Engineer: The target is a DUF4115 domain-containing protein from Chloroflexota.

Target sequence: MGGVTIGGLAAPDGTQVTVWVAEYDAPVGTDITSGGNYSVLANQHGVKSFAGETLIFKVNGQDTGETGIWETGNATILALSLE

Starting minibinder: SSPAARRELREFRERLKRNLRRHIKYFKLGKIKPETLQQIQNMMRRNLALARAALAAGRSADGYGPSPVLQVDGDADVDAADVDDAEVDAVFNQ

Backbone model:
């Protein structure tokens, strides 16, 4: 089961999810939750490959503590939570 | 089932279909792998079954949808209009 929870409850509709890589000071993907779920597109841009880079996931701008590894053409299913 | 539960299931199913259409679009553009699309389809079928069971038991469908992080090379600004509704519906008629 996937989704976004805040304080143990499904996140309200409109909760922001952002995806980051350490080298960038702006998110590489952004989505808004609906029904406690999201579908975020993380774009590789520029000339440098993101392959193998650590992904960082934030909910409403707060670090969730979840991480991933970039794999181009993949769709990682990831549940996120905040306290 | 109650009218509220039927409404919630319909809304959940519509969210899954919109999400799936997006994935099929990216697959047709070569942005995601065939095995990635298959994984998403399988998971969506499973999650629909679980959401339906939860609603039948008086629970919510919230959080049962997949939450994919799509990792694509290049700009993904193309229009999603080239996906047939029959393609989307066929995934859920397995």
């Amino acid at each position: 089961m996937g989704g976004v929870t805040i304080g143990g409850l499904a996140a309200p509709d409109g909760t922001q999810v952002t995806v980051w890589v350490a080298e960038y000071d702006a998110p590489v993907g952004t989505d808004i939750t609906s029904g406690g779920n999201y579908s975020v597109l993380a774009n590789q841009h520029g000339v440098k490959s993101f392959a193998g880079e650590t992904l960082i996931f934030k909910v409403n701008g707060q670090d969730t503590g979840e991480t991933g590894i970039w794999e181009t053409g993949n769709a990682t299913i990831l549940a996120l939570s905040l306290e | 089932s109650s009218p509220a539960a039927r409404r919630e299931l319909r809304e959940f199913r519509e969210r899954l279909k919109r999400n799936l259409r997006r994935h099929i679009k990216y697959f047709k553009l070569g942005k995601i792998k065939p095995e990635t699309l298959q994984q998403i389809q399988n998971m969506m079928r499973r999650n629909l079954a679980l959401a339906r069971a939860a609603l039948a038991a008086g629970r919510s469908a919230d959080g049962y949808g997949p939450s994919p992080v799509l990792q694509v090379d290049g700009d993904a600004d193309v229009d999603a209009a080239d996906v047939d509704d029959a393609e989307v519906d066929a995934v859920f008629n397995q």

Analyst: All structures and binding outcomes here are computational estimates, and none has been measured.

Engineer: What happens with Q39→M and S67→L in the binder?

Analyst: Predicted binding is much weaker, with no reliable pose. Q39 has no steady contact, while S67, on the binder's strand, hydrogen-bonds to target N37 and Y38. Leucine lacks serine's hydroxyl, which may matter. The starting sequence remains the working design.

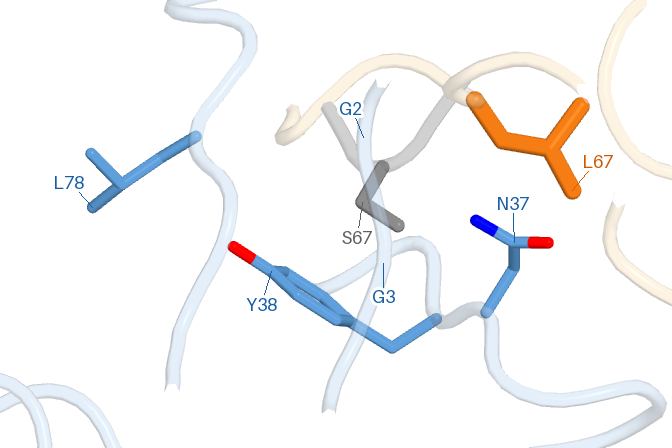
S67→L overlaid on the earlier pose near target N37, Y38 and L78, with the old side chain gray, the new orange and target residues blue. Only one of the repeated predictions is pictured each time, with dashes for its possible hydrogen bonds; the text follows the consensus of the predictions, so the two can differ.

Engineer: And the loop edits I32→L and A76→D?

Analyst: This variant is expected to be a stronger binder and becomes the working design. L32 only brushes target G73, where isoleucine rested, and D76 grazes target L41 and N43. The gain may come from new hydrogen bonds nearby, binder T36 to target N74 and binder D75 to target N43.

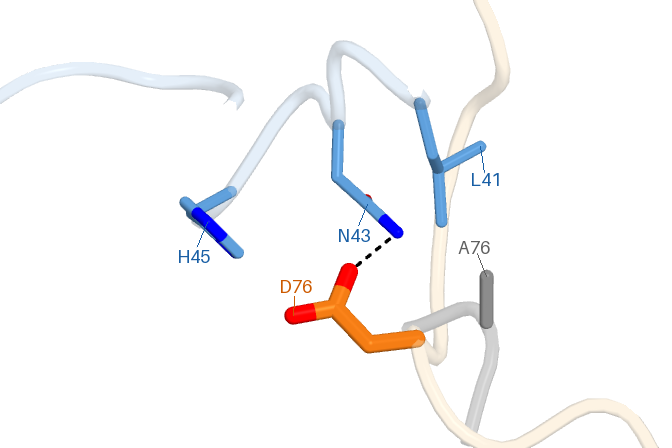
A76→D beside target L41, N43 and H45.

Engineer: What about G63→T with P66→Q?

Analyst: The pair is predicted to be very damaging and is dropped. G63's backbone bonds to target G35 and N37, while P66 makes only glancing contact. The variant finds no dependable placement; perhaps branched threonine, or losing rigid proline, reshapes this loop.

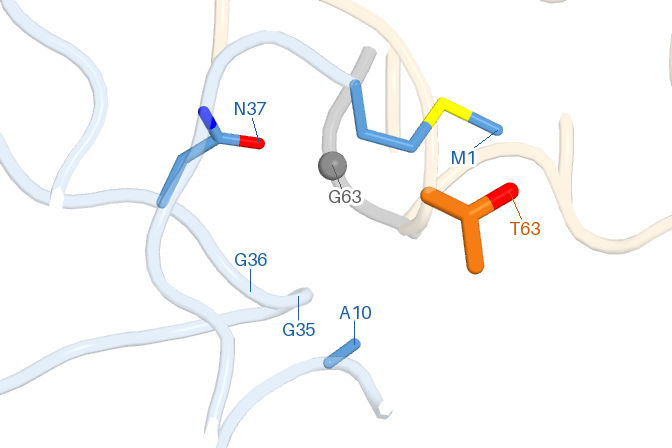
G63→T overlaid on the earlier pose near target G35, G36 and N37.

Engineer: D62→S and L70→W?

Analyst: Predicted binding falls sharply, so neither stays. Loop residue D62 lies against target A10 and G35. L70 pairs its backbone with target V40 and A42 and sits between target L41 and A75, where tryptophan may be too bulky.

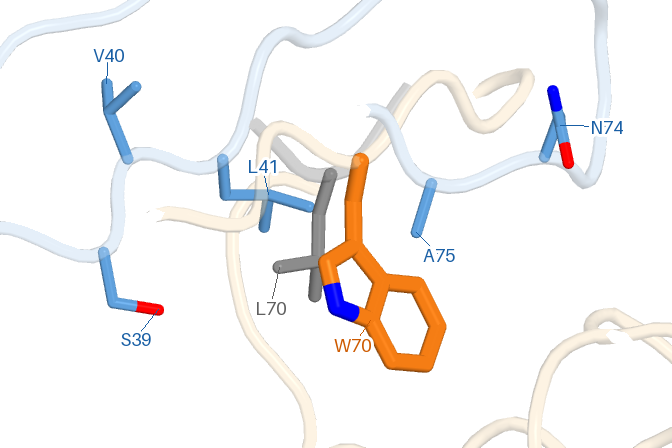
L70→W among target V40, L41 and A75.

Engineer: How do K31→Y and V69→L fare?

Analyst: The variant is expected to be a far weaker binder and is set aside. Loop residue K31 hardly reaches the target, but strand residue V69 nestles against target Y38, V40 and F57. Leucine might crowd them, though no trustworthy pose shows this.

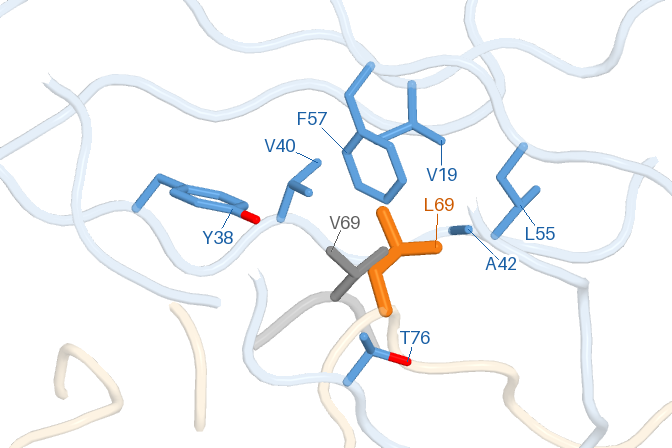
V69→L near target Y38, V40 and F57.

Engineer: And D73→L alone?

Analyst: It is predicted to bind far more weakly, so aspartate stays. D73, just past the strand, hydrogen-bonds to target Q44. Leucine may suit this polar loop poorly, but one lost bond need not explain so large a drop.

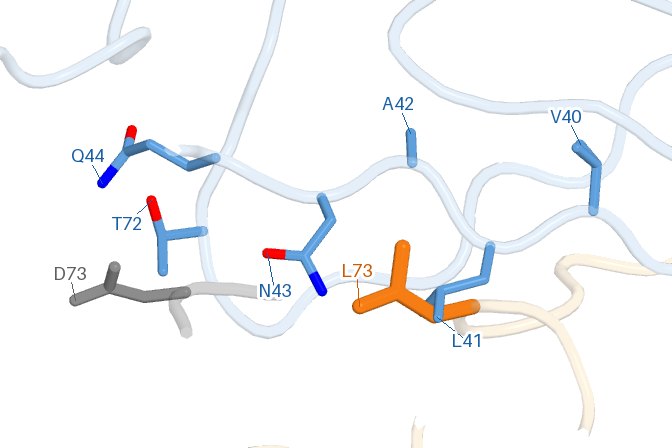
D73→L overlaid on the earlier pose near target N43 and Q44.

Engineer: What of H23→N, S67→Y and L70→A?

Analyst: These are predicted to be severely damaging, and none is kept. H23, in the first helix, only skims the target. Tyrosine puts a large ring where S67 bonds to target N37, and alanine shortens L70's reach toward target L41 and A75. Either could unsettle the strand.

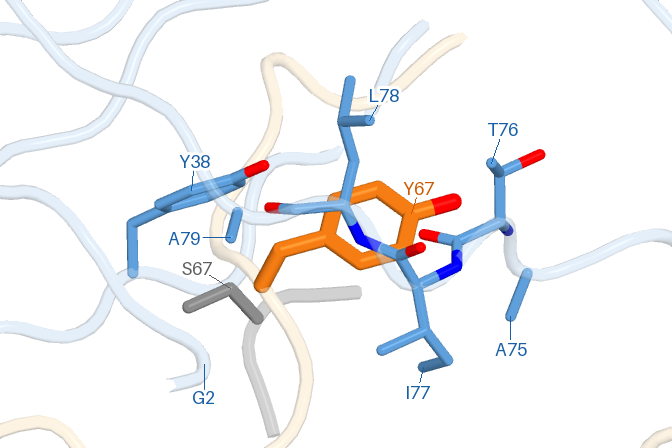
S67→Y overlaid on the earlier pose near target Y38, I77 and L78.

Engineer: T36→I, D62→E and V69→I?

Analyst: Predicted binding is far weaker, and the working design stands. T36, in the second helix, hydrogen-bonds to target G73 and N74, which isoleucine's side chain cannot do. Positions 62 and 69 also grow, so the cause is unclear.

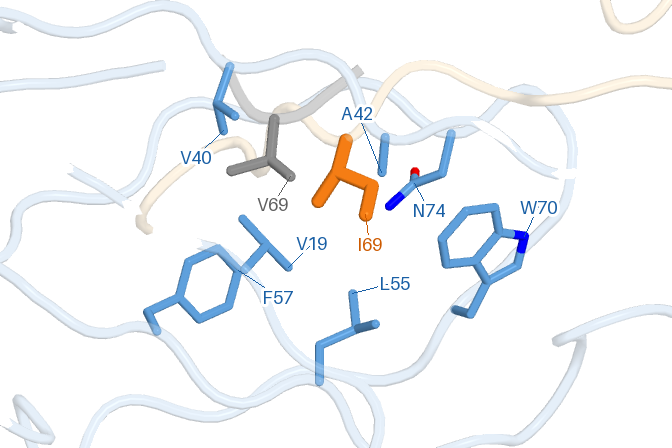
V69→I near target V19, V40 and F57.

Engineer: Then D62→Q, V69→M and V72→A?

Analyst: This set is expected to give a much weaker binder and is discarded. Glutamine removes D62's charge, and alanine trims a strand side chain that touches target L41. Methionine again enlarges position 69, suggesting limited room by target F57, although other edits always accompany the enlargement.

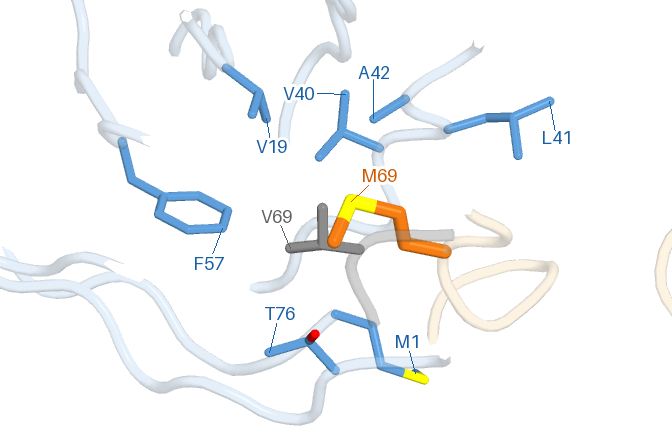
V69→M near target V19, V40 and F57.

Engineer: How about R22→M, M43→Y and Y64→K?

Analyst: The variant is predicted to bind much more weakly and is not retained. R22 and M43, in the helices, hydrogen-bond to target S39 and touch target I77 respectively, while loop residue Y64 meets target M1. With no credible pose, the three effects cannot be separated.

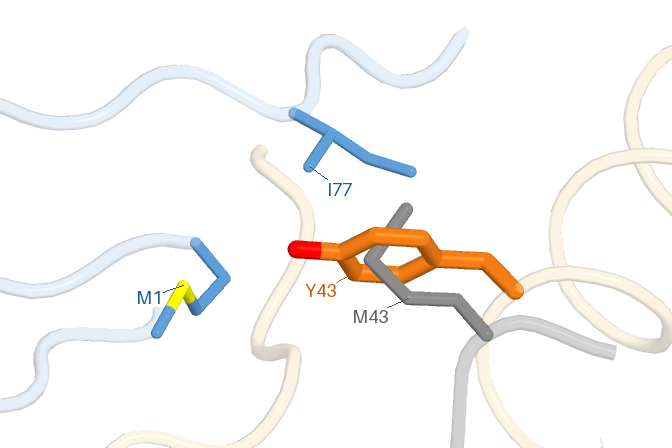
M43→Y beside target M1 and I77.

Engineer: N19→Q with K31→E?

Analyst: Predicted binding drops steeply, and both are left behind. N19, in the first helix, hydrogen-bonds to target S39, and a longer amide may miss it. Position 31 reverses charge but has little contact, so its role is uncertain.

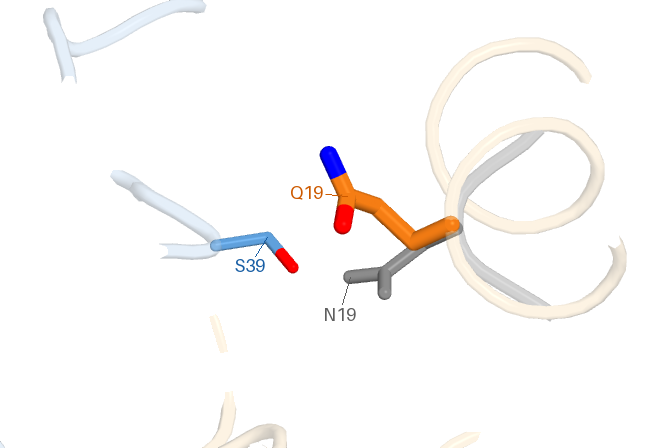
N19→Q overlaid on the earlier pose beside target S39.

Engineer: S67→P and Q71→D?

Analyst: They are predicted to be highly damaging, so the working design is unchanged. Proline lacks the backbone NH used in strand pairing, where S67 meets target L78. Q71 lies against target L55 and W70 and hydrogen-bonds to target E71 and T76, a site that probably disfavors short, charged aspartate.

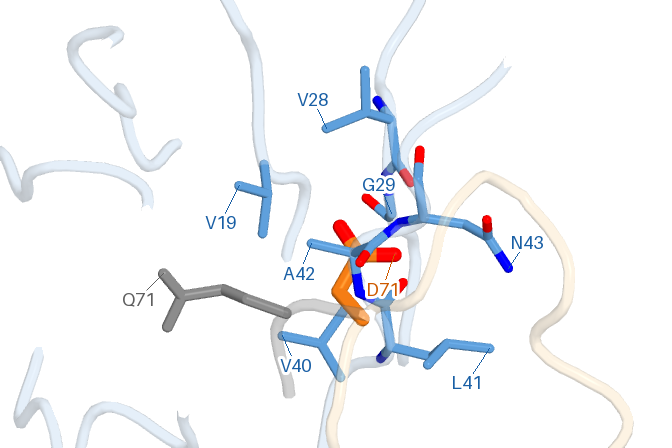
Q71→D overlaid on the earlier pose near target V40, L41 and A42.

Engineer: And P68→L alone?

Analyst: It is predicted to be advantageous and joins the working design. Proline touches target S39 and makes a backbone bond to target V40. Leucine keeps that bond, adds one to target Y38 and reaches target I77, while binder P66 also pairs with that tyrosine. Restoring a backbone NH probably extends the strand pairing.

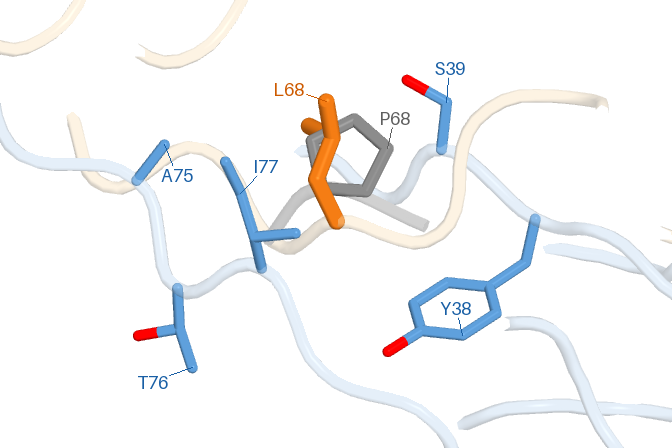
P68→L among target Y38, S39 and I77.

Engineer: What about Y64→F with Q71→D?

Analyst: The result is expected to be a far weaker binder, and neither edit stays. Phenylalanine removes only a hydroxyl from the ring beside target M1. Aspartate at 71 now features in two poorly placed variants, which suggests that glutamine's reach and neutral amide matter.

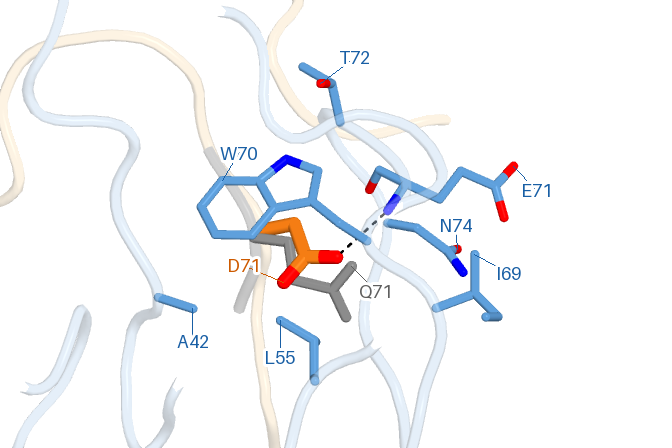
Q71→D near target L55, W70 and E71.

Engineer: T36→S and V69→A?

Analyst: The variant is predicted to bind more tightly and becomes the working design. Serine keeps threonine's hydrogen bond to target N74 and trades the one to target G73 for target A75. Alanine gives up target V19 and V40 but retains target F57 and the backbone bond to target T76. A smaller residue may let the strand settle, though the credit is shared. Binder D73 loses its bond to target Q44, so that bond appears dispensable.

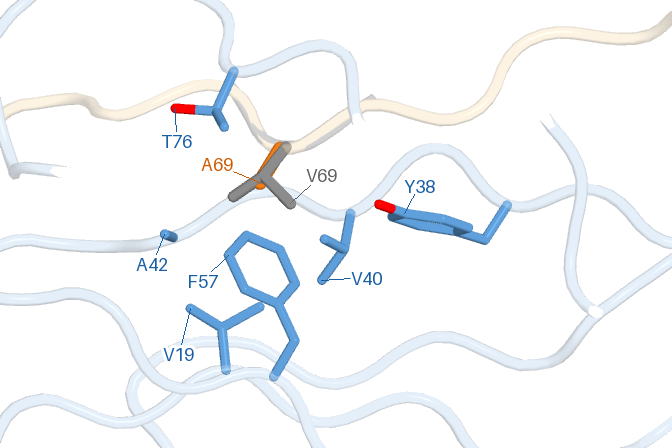
V69→A near target V19, V40 and F57.

Engineer: And G63→N, L68→I and V72→Y?

Analyst: Predicted binding is stronger, and all three are carried forward. N63 keeps glycine's backbone bond to target G35 and loses the one to target N37, but it nestles against the target's N-terminus, hydrogen-bonding to G2 and V4 there. I68 and Y72 preserve the strand pairing while losing contact with target I77 and N43 respectively. Asparagine looks the likeliest contributor, but no variant isolates it.

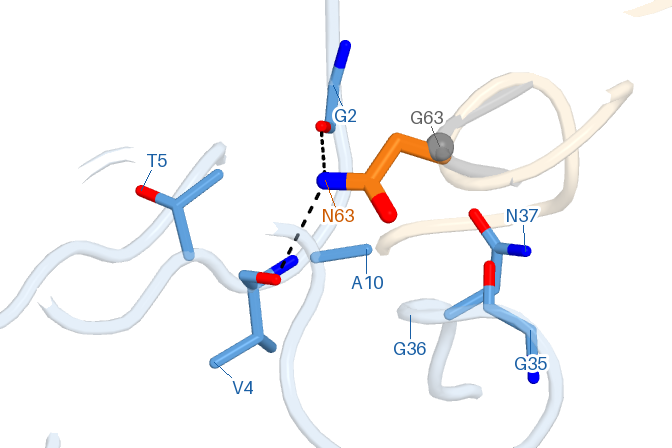
G63→N among target G2, V4, A10 and G35.

Engineer: Which design is best overall?

Analyst: That last variant, which is expected to be a far stronger binder than the start and has a confidently modelled interface. It carries I32→L, T36→S, G63→N, P68→I, V69→A, V72→Y and A76→D.

Final sequence: SSPAARRELREFRERLKRNLRRHIKYFKLGKLKPESLQQIQNMMRRNLALARAALAAGRSADNYGPSIALQYDGDDDVDAADVDDAEVDAVFNQ

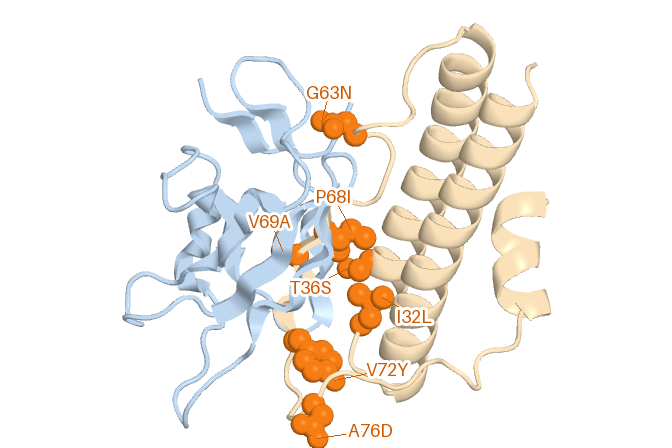
The final complex, with the target pale blue, the binder pale orange and side chains that differ from the start as orange spheres.

Engineer: So what does this target want from a binder?

Analyst: The predictions favor a strand at binder positions 67–72 that pairs with target Y38–Q44 on one side and G73–L78 on the other. They favor small serine at 67, leucine or isoleucine at 68, a small nonpolar residue at 69, leucine at 70 and glutamine at 71, with valine or tyrosine at 72.

Around the strand, the favored binder has asparagine at 63 against the target's N-terminus, a small hydroxyl at 36 for target N74, N19 bonded to target S39, and K33 in a salt bridge with target E71. Binder Y26, I40 and M43 cover target L41, A75 and I77.

The predictions argue against proline within the strand, bulk at 67, anything larger than valine at 69, aspartate at 71 and leucine at 73. Only the proline at 68 and the leucine at 73 are tested alone, so the other warnings are inferences from combined edits.